Mutations in a nanobody designed against a Caenorhabditis japonica protein

The target is a peptidase M12A domain-containing protein from Caenorhabditis japonica.

Target sequence: MLPTDRSFEETMGSLIPSFYDFDQINQYYQCYDACQRAYPVAVCANGGVPNPNNCQVCNCPMGYGGDLCDQRPNDCGITLLTSNEWKKQRLTVKFNKKDAEYFTFCTSWIMGPANRSLQVTYEITSESVGQEICSYGCYLGGIEVKYMKDPRMTNDGDCCMNTPLNVTTTVNPLPVILYTDGTTLNYEISYRYI

Starting nanobody, numbered sequentially along the chain: QVQLVETGGGLVQAGGSLRLSCAASGSTSSIYAMGWFRQAPGKEREFVATIRWSSGETYYADSVKGRFTISRDNGKNMVYLQMHSLKPEDTAIYYCAAQRTFSGPYEEDYDYWGQGTQVTVSS

Backbone model:
Amino acid sequence: MLPTDRSFEETMGSLIPSFYDFDQINQYYQCYDACQRAYPVAVCANGGVPNPNNCQVCNCPMGYGGDLCDQRPNDCGITLLTSNEWKKQRLTVKFNKKDAEYFTFCTSWIMGPANRSLQVTYEITSESVGQEICSYGCYLGGIEVKYMKDPRMTNDGDCCMNTPLNVTTTVNPLPVILYTDGTTLNYEISYRYI
Amino acid sequence: QVQLVETGGGLVQAGGSLRLSCAASGSTSSIYAMGWFRQAPGKEREFVATIRWSSGETYYADSVKGRFTISRDNGKNMVYLQMHSLKPEDTAIYYCAAQRTFSGPYEEDYDYWGQGTQVTVSS
Repeated sequence: MLPTDRSFEETMGSLIPSFYDFDQINQYYQCYDACQRAYPVAVCANGGVPNPNNCQVCNCPMGYGGDLCDQRPNDCGITLLTSNEWKKQRLTVKFNKKDAEYFTFCTSWIMGPANRSLQVTYEITSESVGQEICSYGCYLGGIEVKYMKDPRMTNDGDCCMNTPLNVTTTVNPLPVILYTDGTTLNYEISYRYI
Repeated sequence: QVQLVETGGGLVQAGGSLRLSCAASGSTSSIYAMGWFRQAPGKEREFVATIRWSSGETYYADSVKGRFTISRDNGKNMVYLQMHSLKPEDTAIYYCAAQRTFSGPYEEDYDYWGQGTQVTVSS
């Protein structure tokens, strides 16, 4: 899975009444408090929060970048412009050892007109690799489509051949994140607006 | 509230260059992006280029990539389209347009439009 807070995901379904780690909740509120006196303070997009060490710049949820979280991350992804007809695009992530992280990320954005919904579906096209990488939690790599309105929520990754996502969403731009820890992955994405 | 005025159109020989300018005026601007569209005779208006006001991030139509450059001067509320290697098929009325909410090629998202300036490329 993405290098997100796994303890948050694990506690969401637990019997514990507080499903967030208390330290994580405190860190979130500390960022807001630390910048209350700063002027000017960044107005963050897409669920970003001001960085307490530089209140002019935002910390961004996965899938978003730029100083205000209003740009596509500077990685190997691309911007995919929709039309009212289905379009197809092959997306590829190749592991890059220089990233110093467990995963290489390619963050693409599917974009459409501001007041329209987006439709997306995909399939893994690296059949033999897809069978080898198919695992619970997708710890070797996969694809995540961030179709939920709260950009801080994480979805399960998808690394298996037989369960393609088919979603309609009002999230626009719509992040599509490919990630891998060593294997080159290829997906074919079909997208449009409605 | 926002008025857009294009200048710099004209007649140019194929292979030549031309620079279009667009001046934005009006009350406190919440302009998010500005761009250029064009309409050739008998054709639908098509996207040319857009630039995000704050970051300078740009997008280009495939037909003009490598030949046209969009740029901005936030201090003067100006957007420019530098056109090189012009072809007869670039002949069109060029419109400046502005968005308040998003940056992209979708005509329906542009809230303000200029009157247009004619560009004619002769063979």

All structures and binding effects here are model predictions, so experiments might show something different.

Q: Does E108I, in the nanobody's CDR3, make it stickier to the target than the starting design, our first reference?

A: No, it is predicted to be far less sticky. E108 lies against target P113 and forms a salt bridge with target R116, whereas the mutant cannot be placed reliably. Isoleucine has no charge to pair with arginine, which may matter in this starting arrangement.

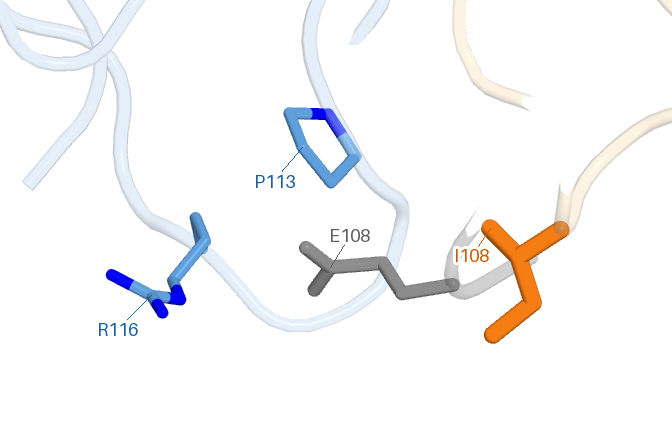
E108I near target P113 and R116, with the old side chain gray, the new one orange and target residues blue. Throughout, dashed lines are the polar contacts of just the one model drawn; a bond that most other predictions lack is treated as absent in the text.

Q: Is the D109S variant a stronger or weaker binder than the reference?

A: Much weaker, by prediction. D109 in CDR3 rests on target P113 and A114 and hydrogen-bonds to the A114 backbone. Serine is shorter and uncharged, so it may hold that loop poorly, though no dependable structure emerges to confirm this.

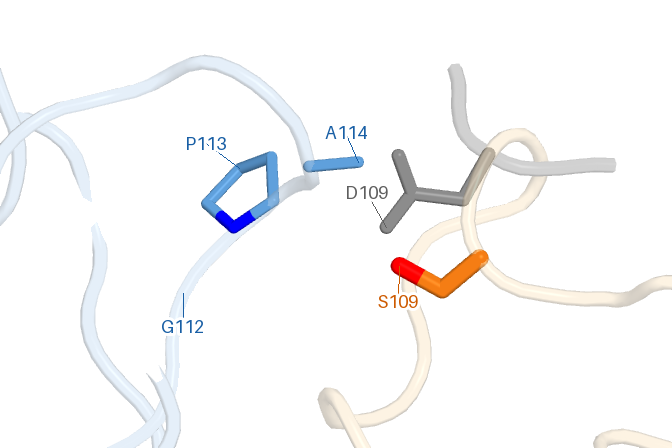
D109S beside target G112, P113 and A114.

Q: Compare the variant carrying Y32A, R52A, F102Y and Y106R with the reference: which binds more tightly?

A: The reference does, by a wide predicted margin. Y32 has no lasting contact to lose, but R52 pairs with target D70, F102 leans on target M111 and N172, and Y106 hydrogen-bonds to target T82 and M111. The variant's placement is uncertain, and no single mutation can be blamed.

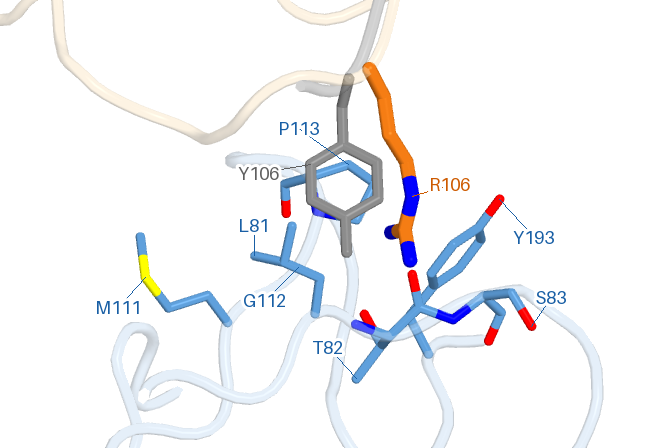
Y106R overlaid on the earlier pose, near target L81, T82 and M111 to P113.

Q: Is the R52L variant worth pursuing for binding?

A: No, it is expected to bind far worse. Leucine cannot reproduce the salt bridge from R52 in CDR2 to target D70, and the complex is no longer modelled convincingly. The starting pose seems to rely on that charge pair.

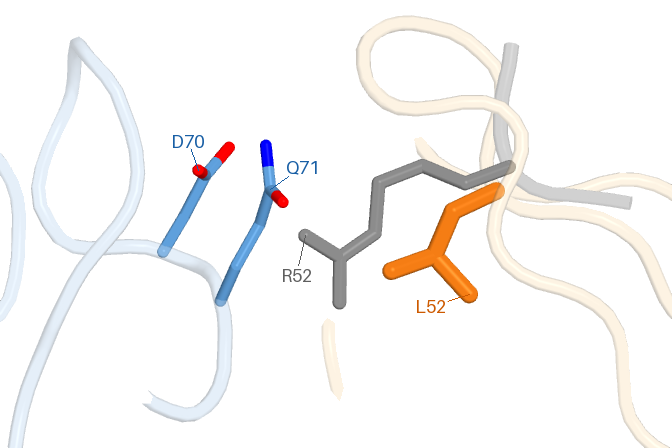
R52L near target D70 and Q71.

Q: How should the S54T variant be ranked against the reference in binding the target?

A: Level with it in predicted binding. Neither serine nor threonine at this CDR2 position keeps in contact with the target, so the added methyl group apparently has little to act on. The starting design remains the reference.

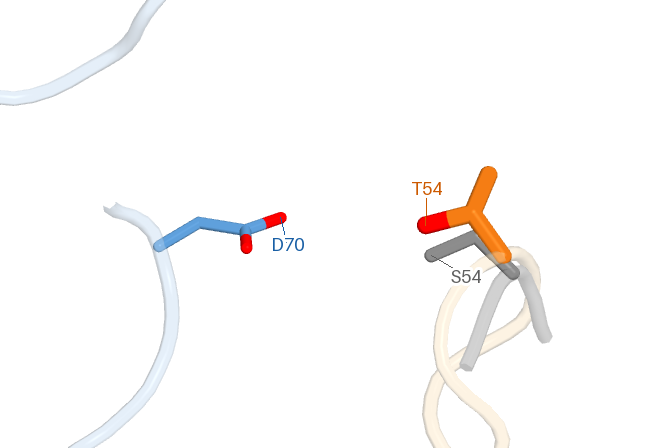
S54T near target D70.

Q: Do Y32W, S54T, S103G and E108I together make the nanobody stickier?

A: Yes, it is modelled as stickier, and this variant becomes the reference. The pose shifts. Where Y32 in CDR1 had no steady partner, the larger W32 spreads across target V43, C44, A45, L68 and D70. T54 grazes target L68 and D70, and G103, like the serine before it, only brushes target M111. I108 gives up the salt bridge to target R116 and lies along P113, A114 and N115.

Elsewhere, F102 gains target A45, N46 and D70, while R52 loses its salt bridge and D109 leaves target P113. Nonpolar packing appears to replace charge pairing, which could explain why E108I is tolerated here but not alone. This step cannot divide the credit among the mutations.

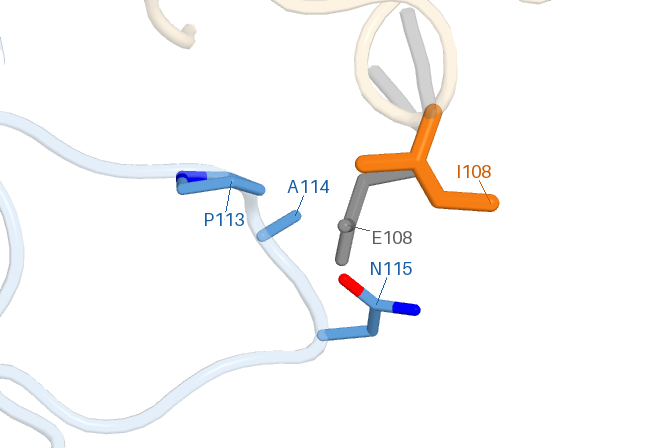
E108I near target P113, A114 and N115, with the old binder overlaid on the new pose.

Q: With T54Q, S55N, G104A and Y106F, is the nanobody a stronger or weaker binder than the reference?

A: Far weaker in the prediction, with no trustworthy pose. In the reference, T54 and G104 contact the target only lightly, and S55 rests against target Q71. Y106 hydrogen-bonds to target T82 and to the backbone of T82 and M111. Phenylalanine lacks tyrosine's hydroxyl, making Y106F a plausible cause, but the three bulkier replacements could also contribute.

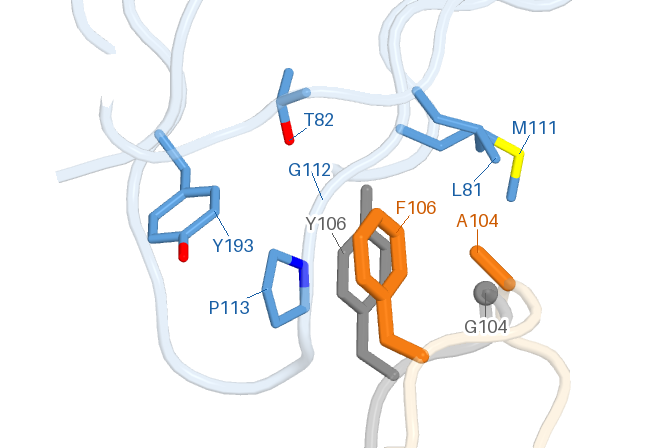
Y106F and G104A near target L81, T82 and M111 to P113.

Q: Which binds more tightly, the reference or a variant with W32F, Y59L, F102D and D109G?

A: The reference is predicted to, by far, and the variant finds no clear placement. The mutations shrink W32, remove the Y59 ring from target T79, and strip the side chain from D109 beside target A114. They also put a negative charge where F102 nestles among target A45, N46, D70, W109 and P173, possibly repelling D70. Their separate effects are unknown.

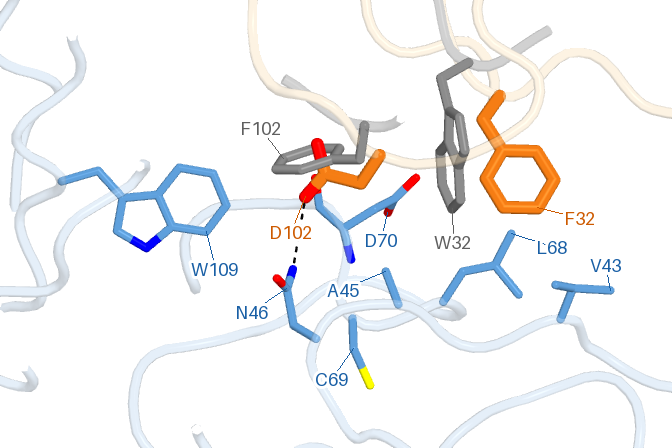
F102D and W32F near target V43, A45, N46, L68, D70 and W109.

Q: Is the combination of R52K, Y59H, G103W and P105W worth pursuing for binding?

A: No, its computed binding is much worse. R52 and G103 make only glancing contacts in the reference, while Y59 and P105 sit against target T79 and L81, respectively. Two tryptophans in place of small CDR3 residues might crowd the interface or reshape the loop, but the modelled complex is too uncertain to tell.

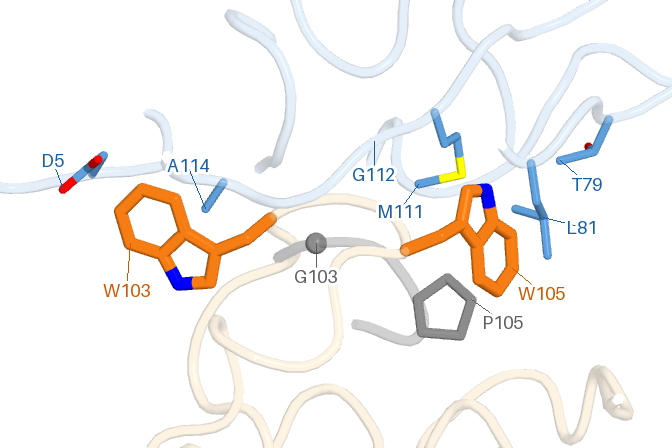
G103W and P105W overlaid on the earlier pose, near target T79, L81, M111 and A114.

Q: Where does the Y106S variant rank against the reference?

A: Far below it in predicted binding, and without a reliable pose. The Y106 ring covers target M111, G112 and P113, and the residue hydrogen-bonds to target T82 and M111. Serine keeps a hydroxyl but has neither the ring nor the reach, suggesting that a hydroxyl alone is not enough.

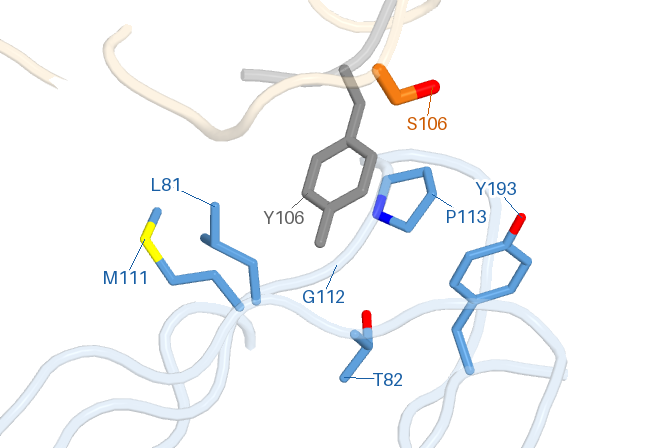
Y106S overlaid on the earlier pose, near target L81, T82 and M111 to P113.

Q: Does W32Y make the nanobody stickier to the target?

A: No, it is predicted to be less sticky. Tyrosine stays against target D70 and hydrogen-bonds to its backbone, but gives up tryptophan's contacts with target V43, C44, A45 and L68. F102 also loses target N46. This isolated reversal shows that W32 contributes in the model, probably because broad coverage of a largely nonpolar patch outweighs the new hydrogen bond.

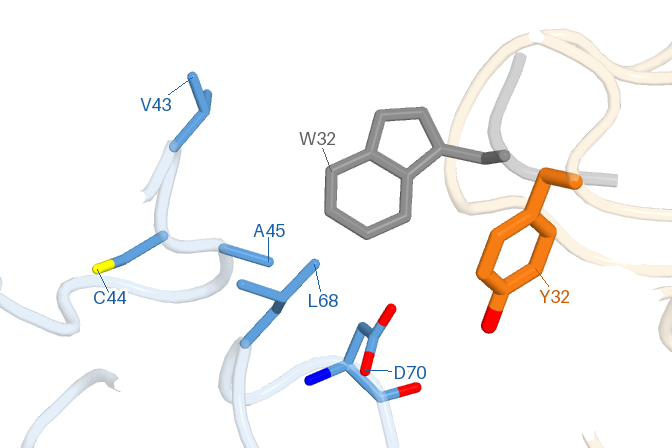
W32Y near target V43, C44, A45, L68 and D70.

Q: Is the Y110F variant a stronger or weaker binder than the reference?

A: Stronger, according to the model, so Y110F joins the reference. Neither ring at this CDR3 position makes steady contact with the target, yet T54 gains a hydrogen bond to target D70. Removing the hydroxyl may let the loops settle differently, though the contacts do not reveal how.

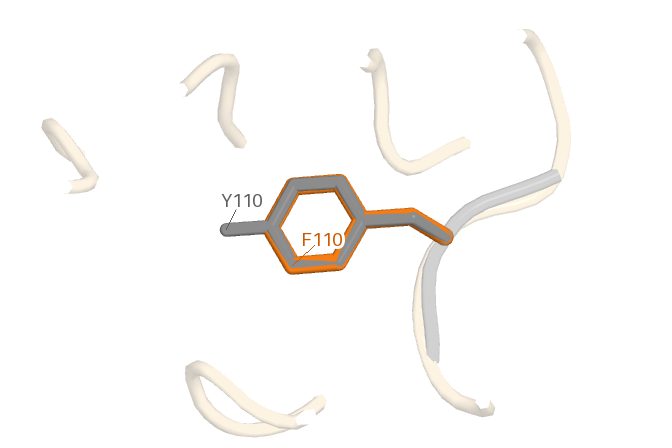
Y110F, with no target residue close enough to be drawn.

Q: Compare the P105S variant with the reference: which binds more tightly?

A: The reference, by a large computed margin. P105 presses against target L81, a nonpolar partner suited to its ring, and proline also restricts the CDR3 backbone. Serine offers neither feature, which may be why the mutant has no well-defined pose.

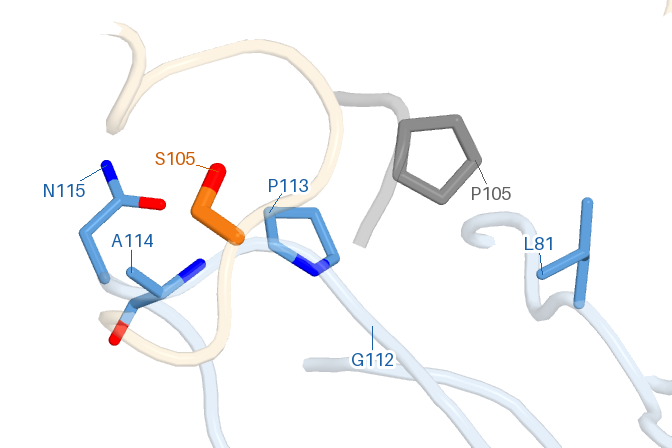
P105S overlaid on the earlier pose, near target L81 and G112 to N115.

Q: Is a variant with T54L, Y59R, F102L and P105V worth pursuing for binding?

A: No, it is predicted to bind far worse, and its position on the target is unresolved. Leucine cannot make the T54 hydrogen bond to target D70, and arginine puts a charge where Y59 meets target T79. F102L and P105V stay nonpolar but change the shapes offered to target W109 and L81, respectively. Any of these could be responsible.

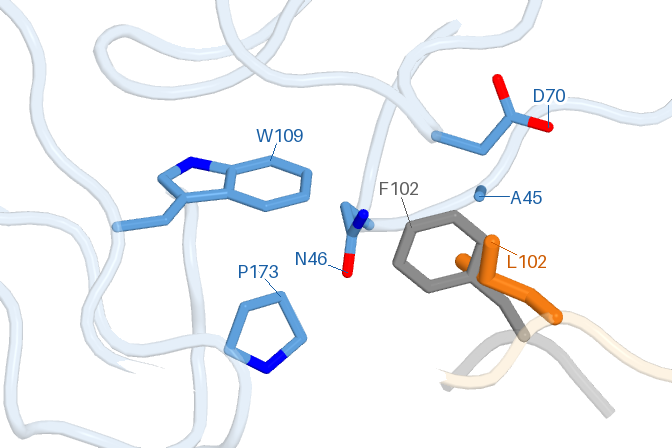
F102L near target A45, N46, D70, W109 and P173.

Q: How should the R52Y variant be ranked against the reference?

A: Above it in predicted binding, and R52Y is carried forward. R52 no longer pairs with target D70 and merely skims target M111, as does the tyrosine. Meanwhile, Y59 gains contact with target L81, and D109 settles against target A114, so the benefit may be indirect. Unlike R52L in the starting design, this mutation has no salt bridge to break.

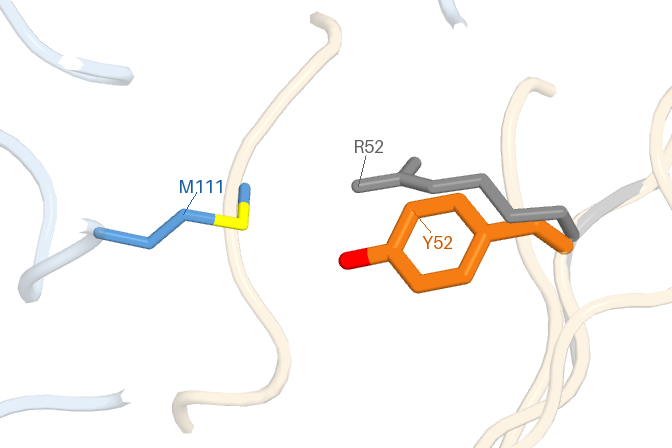
R52Y near target M111.

Q: Does F102R make the nanobody stickier?

A: No, the model makes it far less sticky and cannot place it with confidence. F102 fits among target A45, N46, D70, W109 and P173. Arginine might seem a good partner for D70, but the tryptophan, proline and alanine there probably favor an uncharged ring.

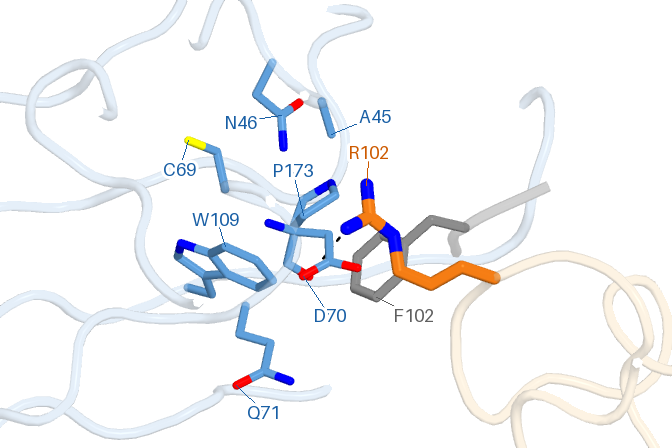
F102R near target A45, N46, D70, W109 and P173.

Q: Do Y52R, F102Y, Y106F and D109L give a stronger or weaker binder than the reference?

A: A much weaker one is predicted, with no credible pose. Y52R undoes a favorable mutation, and F102Y adds a hydroxyl to a well-surrounded ring. Y106F and D109L remove polar groups where the nanobody hydrogen-bonds to target T82, M111 and A114. Several losses may add up, but this step cannot separate them.

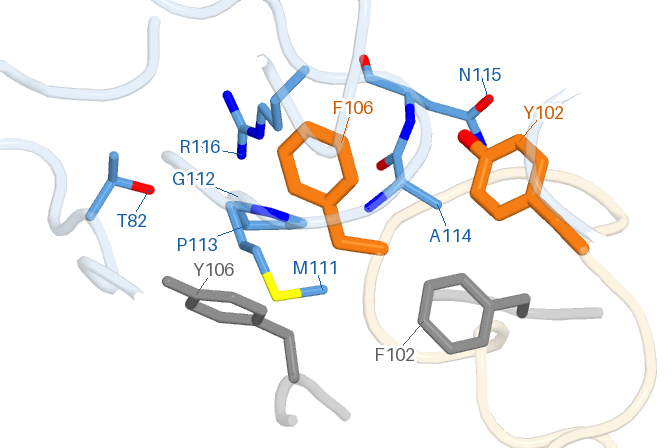
Y106F and F102Y overlaid on the earlier pose, near target T82 and M111 to R116.

Q: Compare the variant carrying W32Y, S55N, Y106F and I108E with the reference: which binds more tightly?

A: The reference does, by a wide margin in the prediction. Y32 hydrogen-bonds to target D70 but abandons the rest of the W32 patch, and N55 has only a faint contact with target Q71. F106 keeps the ring against target M111 to P113 and adds L81, but loses the hydrogen bonds. E108 keeps target P113 and loses A114 without regaining its salt bridge.

In addition, T54 loses its bond to target D70, and F102 trades target A45 and N46 for M111. Only W32Y has been shown to hurt by itself, so the other mutations' shares remain open.

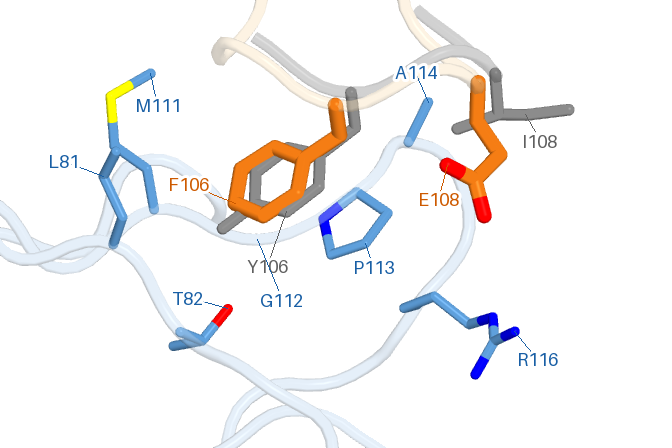
Y106F and I108E near target L81, T82, M111 to A114 and R116.

The best design overall is the reference established by R52Y. It carries Y32W, R52Y, S54T, S103G, E108I and Y110F, has a confidently modelled interface, and is predicted to bind far better than the starting nanobody.

Final sequence: QVQLVETGGGLVQAGGSLRLSCAASGSTSSIWAMGWFRQAPGKEREFVATIYWTSGETYYADSVKGRFTISRDNGKNMVYLQMHSLKPEDTAIYYCAAQRTFGGPYEIDFDYWGQGTQVTVSS

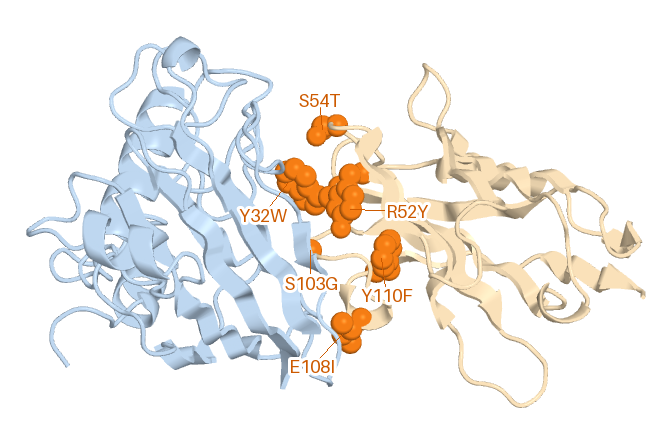
The final complex, with the target pale blue, the nanobody pale orange and side chains that differ from the start shown as orange spheres.

For this target, the predictions favor aromatic packing supported by well-placed hydrogen bonds. Single mutations support tryptophan at nanobody position 32 over the target patch from V43 to A45 and L68, phenylalanine at 102 beside target W109 and P173, proline at 105 against target L81, and tyrosine at 106 bridging target T82 and M111. Aspartate at 109, bonded to the target A114 backbone, is preferred to serine in the starting design and stays throughout.

Less firmly established are the roles of T54 at target D70, S55 at Q71, Y59 at T79 and L81, and I108 along P113 and A114. Y52 and F110 seem to help indirectly. The predictions argue against a smaller ring at 32, arginine at 102 and serine at 105, 106 or 109. They also warn against removing a salt bridge from position 52 or 108 unless other contacts take its place.